# Mutating a minibinder against a DUF600 domain-containing protein

A tryptophan on a β-strand, in a patch otherwise rich in acidic and small residues, marks this site on a DUF600 domain-containing protein from Pseudomonadota. All structures and binding effects here were predicted, and none was measured.

Target sequence: MSIEQQVRILNSLTQIMHDSAAGNYDEMCCEFEYEAYDGGWSVGSKYSFILGGVTVSELLDDPEDNASDFVHELHELMKSHTGGDWKKFVLSIDPNGKANTKFIY

Starting binder: MRVNVKKKDEDSAFNIVYKVADKLGFKLEFLEVDDNYKWRIVAYPENDKGRRLFIEVYKDGDDWRVKISGENHDELLKVVR

Each variant was compared with the baseline, meaning the best design up to that point. All mutations were in the binder.

## S to D at position 69

Changing S to D at position 69, in strand 5, gave a large predicted gain. The starting binder could not be placed reliably on the target, whereas the variant docked with its new aspartate against target L59. A carboxylate beside a leucine does little to explain so large an effect. The variant became the baseline.

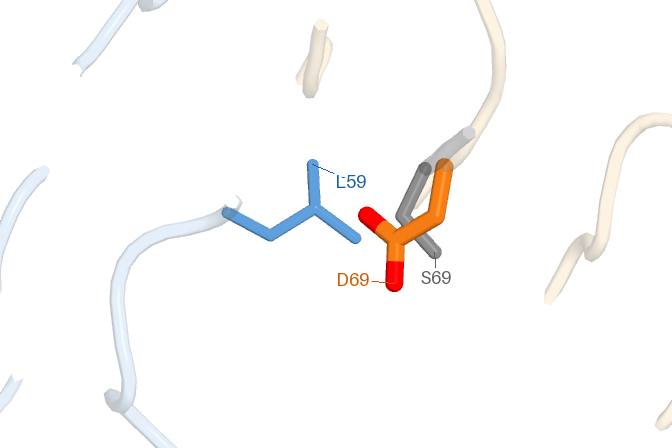
S to D at position 69 beside target L59, with the old side chain gray, the new one orange and the target blue. Here and below, any dashes link polar atoms that lie close in one sampled model; only those that persist from model to model count as bonds in the text.

## N to M at position 4, H to Y at position 73

With N to M at position 4 and H to Y at position 73, the modelled interaction got stronger. Position 4, in strand 1, kept its backbone pairing with target V43 and its contact with S68, and the longer methionine also reached target D65.

In helix 2, the histidine had lacked a steady partner. Tyrosine lay against target G44, S45 and K46 and hydrogen-bonded to the G44 and S45 backbone. Glycine leaves a strand's surface open, which plausibly suits a flat ring. Both mutations were kept, their separate effects unknown.

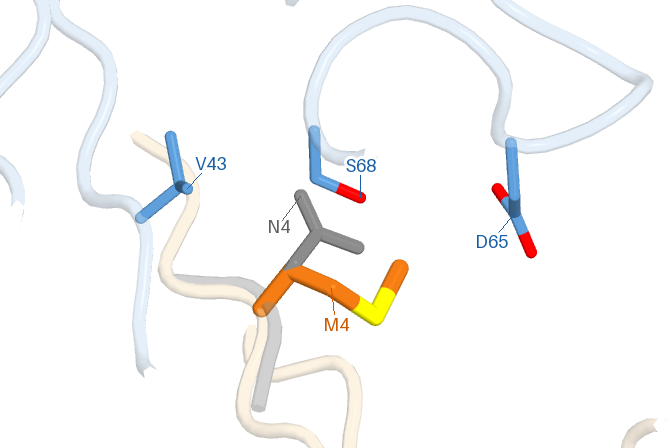
N to M at position 4, with target V43, D65 and S68.

## Y to L at position 58, R to E at position 81

The variant combining Y to L at position 58 with R to E at position 81 ranked worse. In strand 4, leucine could not replace the tyrosine's hydrogen bond to target D65. The terminal arginine had rested on target E35, while glutamate only grazed target Y37. Either the lost bond or charge repulsion could have been responsible, and the baseline stayed.

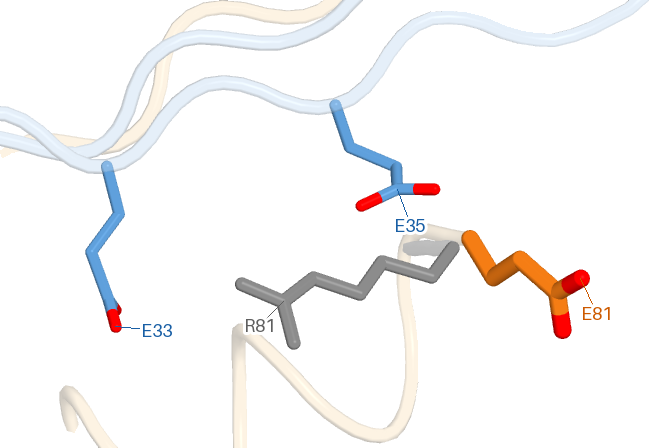
R to E at position 81, with target E33 and E35.

## R to H at position 65, V to N at position 80

Mutating R to H at position 65 and V to N at position 80 was predicted to destabilize the complex. The strand 5 arginine had formed a salt bridge with target D69, which the shorter, mostly neutral histidine lost. In helix 2, asparagine packed against target Y37, which valine had only brushed. Binder Y73 also let go of target G44. New contacts elsewhere, including a salt bridge from binder R81 to target E35, apparently did not compensate, and neither mutation was kept.

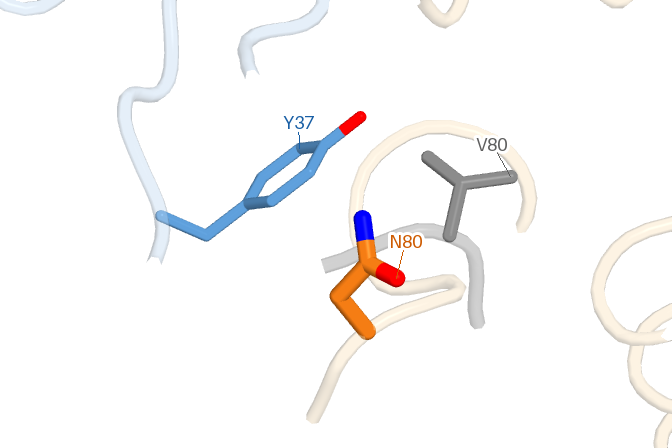
V to N at position 80 near target Y37, with the old binder overlaid on the new pose.

## R to M at position 2, V to L at position 5

R to M at position 2 plus V to L at position 5, both in strand 1, produced a large predicted loss. Methionine preserved the backbone pairing with target S45 but could not donate arginine's hydrogen bond to the target L60 backbone. Leucine settled on target S42, where valine had made only slight contact. The missing bond was a plausible cause, though the bulkier leucine could have contributed. The pair was dropped.

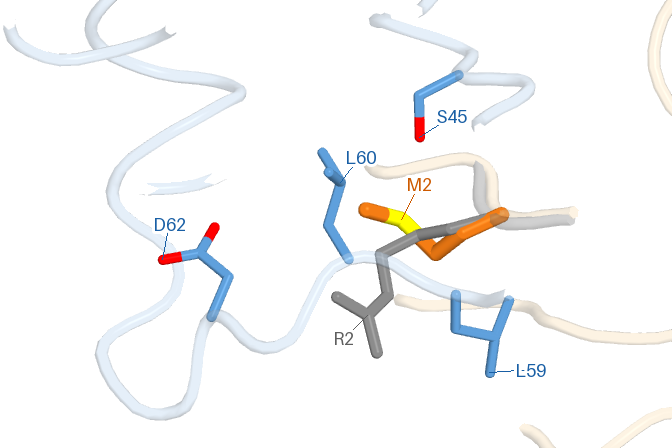
R to M at position 2, with target S45, L59, L60 and D62.

## K to N at position 67, Y to E at position 73

After K to N at position 67 and Y to E at position 73, the modelled interaction got much weaker. The strand 5 lysine had formed a salt bridge with target D65, which asparagine scarcely reached. Glutamate lost the tyrosine's whole footprint on target G44, S45 and K46 and put negative charge near target E31 and E33. Both mutations probably hurt, and the baseline was unchanged.

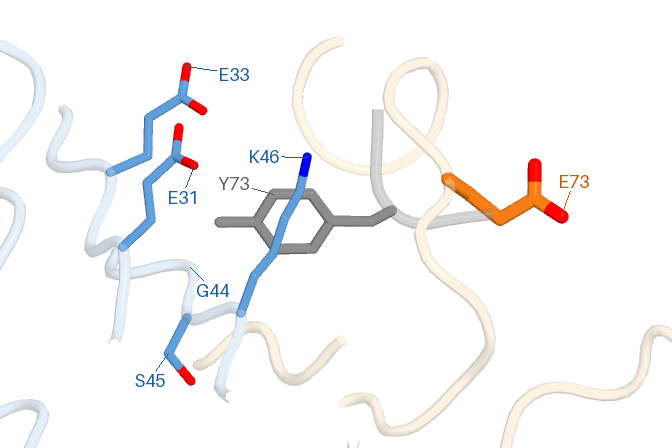
Y to E at position 73, with target E31, E33, G44, S45 and K46.

## Y to G at position 37, D to K at position 60

Together, Y to G at position 37 and D to K at position 60 were predicted to stabilize the complex. Position 37, in strand 3, had no lasting target contact before or after. In strand 4, the aspartate had sat close to the like-charged target D69. Lysine turned that into a salt bridge and hydrogen-bonded to the backbone of target E64 and D65. The charge reversal offered a likely explanation, although it was not tested alone. Both mutations entered the baseline.

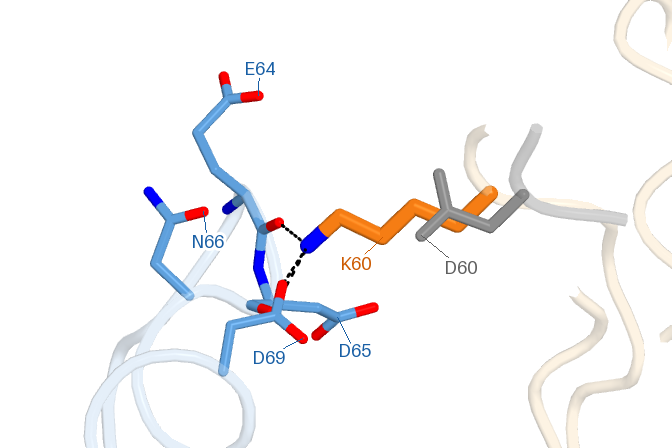
D to K at position 60, with target E64, D65, N66 and D69.

## D to E at position 11

Swapping D to E at position 11 left the ranking about the same. Neither acid made steady target contact from helix 1, so the extra length had little to act on. It was not carried forward.

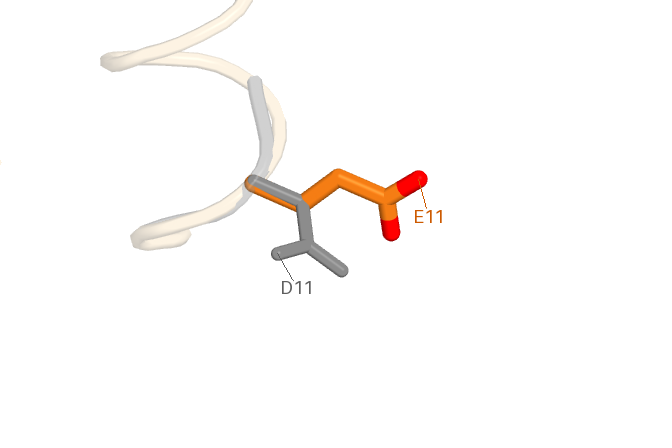
D to E at position 11, with no target residue near enough to draw.

## K to P at position 8

K to P at position 8 was predicted to be roughly neutral. Proline rested on target G39, which the loop's lysine had only skimmed, and binder K60 gained a hydrogen bond to target N66. These additions apparently mattered little, and the baseline kept its lysine.

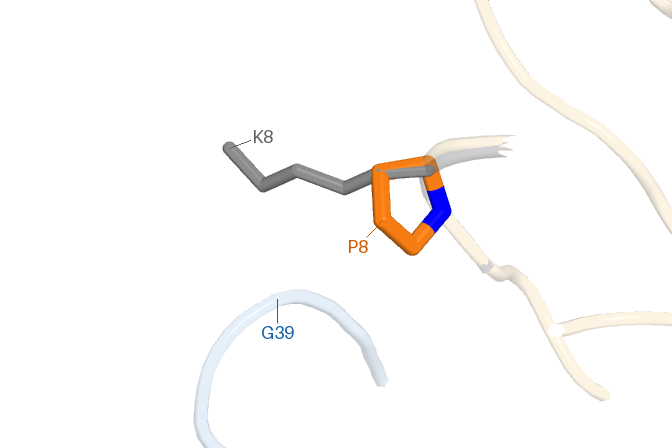
K to P at position 8 beside target G39.

## M to Q at position 4, K to T at position 6

Pairing M to Q at position 4 with K to T at position 6 brought a predicted loss. Both positions kept their backbone bonds, to target V43 and W41 respectively, and their packing partners, so the contacts did not explain the result. Glutamine is more polar than methionine, and threonine lacks lysine's charge and long chain for covering tryptophan, so either could have mattered. Neither was retained.

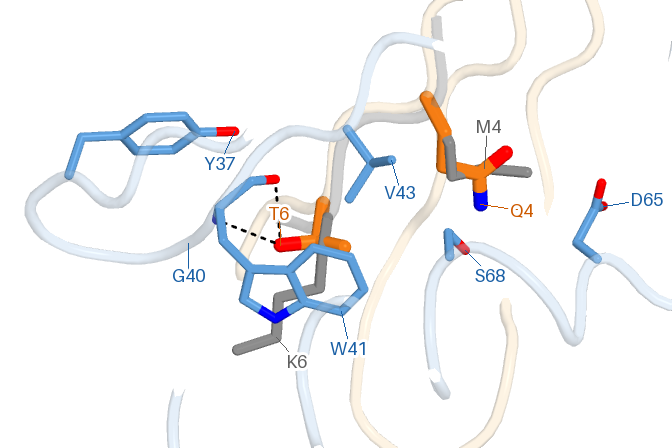
M to Q at position 4 and K to T at position 6, with target W41, V43, D65 and S68.

## R to F at position 2, Y to F at position 58

The variant carrying R to F at position 2 and Y to F at position 58 ranked far worse. Binder F2 packed against target S45, L59 and L60 but lost the hydrogen bond to the L60 backbone. Binder F58, lacking a hydroxyl, likewise traded its bond to target D65 for packing. Nonpolar contact seemed a poor substitute in at least one place, and the variant was discarded.

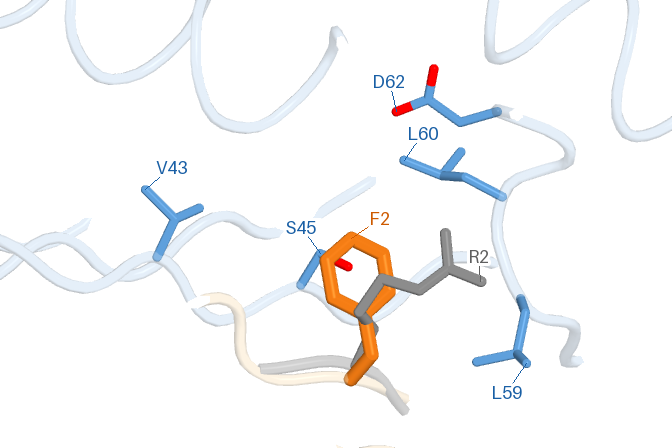
R to F at position 2, with target S45, L59, L60 and D62.

## R to W at position 2, R to K at position 65

R to W at position 2 with R to K at position 65 was predicted to destabilize the complex greatly. Tryptophan spread over target V43, S45, A67 and S68 and added a hydrogen bond to S45, yet lost the bond to target L60. Lysine kept the salt bridge to target D69 but gave up arginine's packing on target W41. Broader contact at position 2 did not rescue the pair, so the baseline stood.

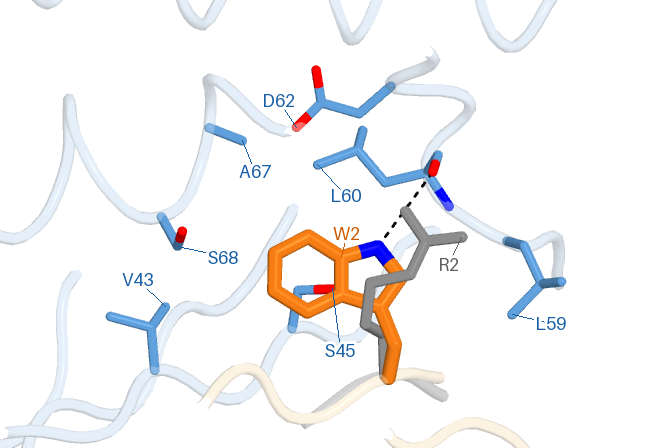
R to W at position 2, with target V43, S45, L60, A67 and S68.

## Y to W at position 58

Changing Y to W at position 58 made little difference to the modelled interaction. Tryptophan leaned on target D65 instead of hydrogen-bonding to it, suggesting that the bond was dispensable, at least with a large ring there. Tyrosine stayed in the baseline.

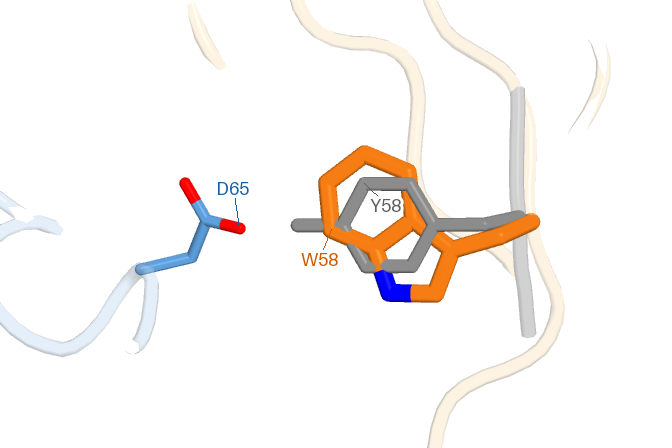
Y to W at position 58 beside target D65.

## R to K at positions 2 and 81

Mutating R to K at positions 2 and 81 caused a large predicted loss. Both sites stayed positive, but binder K2 missed the target L60 backbone, and binder K81 touched target E35 without the former salt bridge. Arginine's reach and branched hydrogen-bonding group seemed to matter beyond its charge at one or both sites. Both arginines were retained.

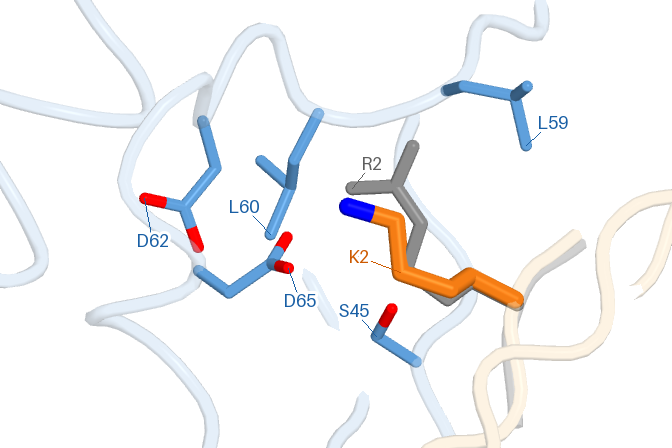
R to K at position 2, with target S45, L59, L60, D62 and D65.

## K to R at position 38

With K to R at position 38, the ranking was essentially unchanged. Arginine reached from strand 3 to form a salt bridge with target D65, where lysine had made no steady contact. That acid was already paired with binder K67, perhaps making another partner redundant. The mutation was not adopted.

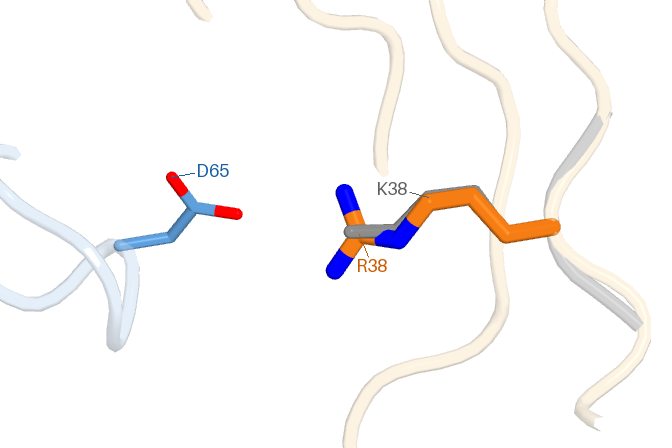
K to R at position 38 near target D65.

## D to P at position 35

D to P at position 35 came out about level with the baseline. Neither residue engaged the target consistently from this loop, and the aspartate stayed.

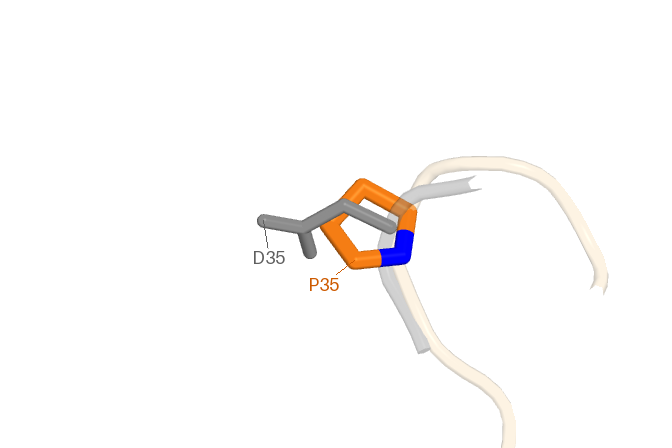
D to P at position 35, with no target residue within drawing range.

## The best design and what the target wants

The best design carried M4, G37, K60, D69 and Y73. It ranked far better than the start and had a confidently predicted interface.

Final binder: MRVMVKKKDEDSAFNIVYKVADKLGFKLEFLEVDDNGKWRIVAYPENDKGRRLFIEVYKKGDDWRVKIDGENYDELLKVVR

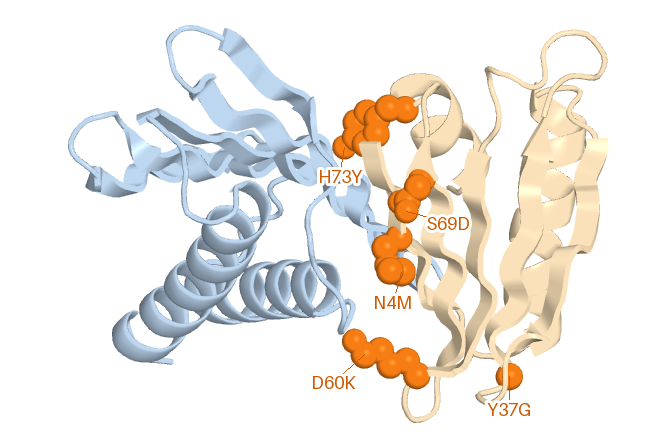
The final complex, with the target pale blue, the binder pale orange and side chains that differ from the start as orange spheres.

The predictions favored a binder strand whose positions 2, 4 and 6 paired with the backbone of target S45, V43 and W41. The preferred side chains were arginine at 2 to reach the target L60 backbone, methionine at 4 and lysine at 6. Nearby, they favored tyrosine at 73 over target G44, and aspartate at 69, the only mutation to give a predicted gain alone.

Around that core, the target's acids suited basic partners: binder K60 and R65 for target D69, binder K67 for target D65, and binder R81 for target E35. Position 58 accepted tyrosine or tryptophan.

The predicted losses all came from paired mutations, so individual blame remained uncertain. They argued most consistently against replacing binder R2, even with lysine or a large aromatic, and also against removing salt bridges or placing acids at binder positions 73 and 81.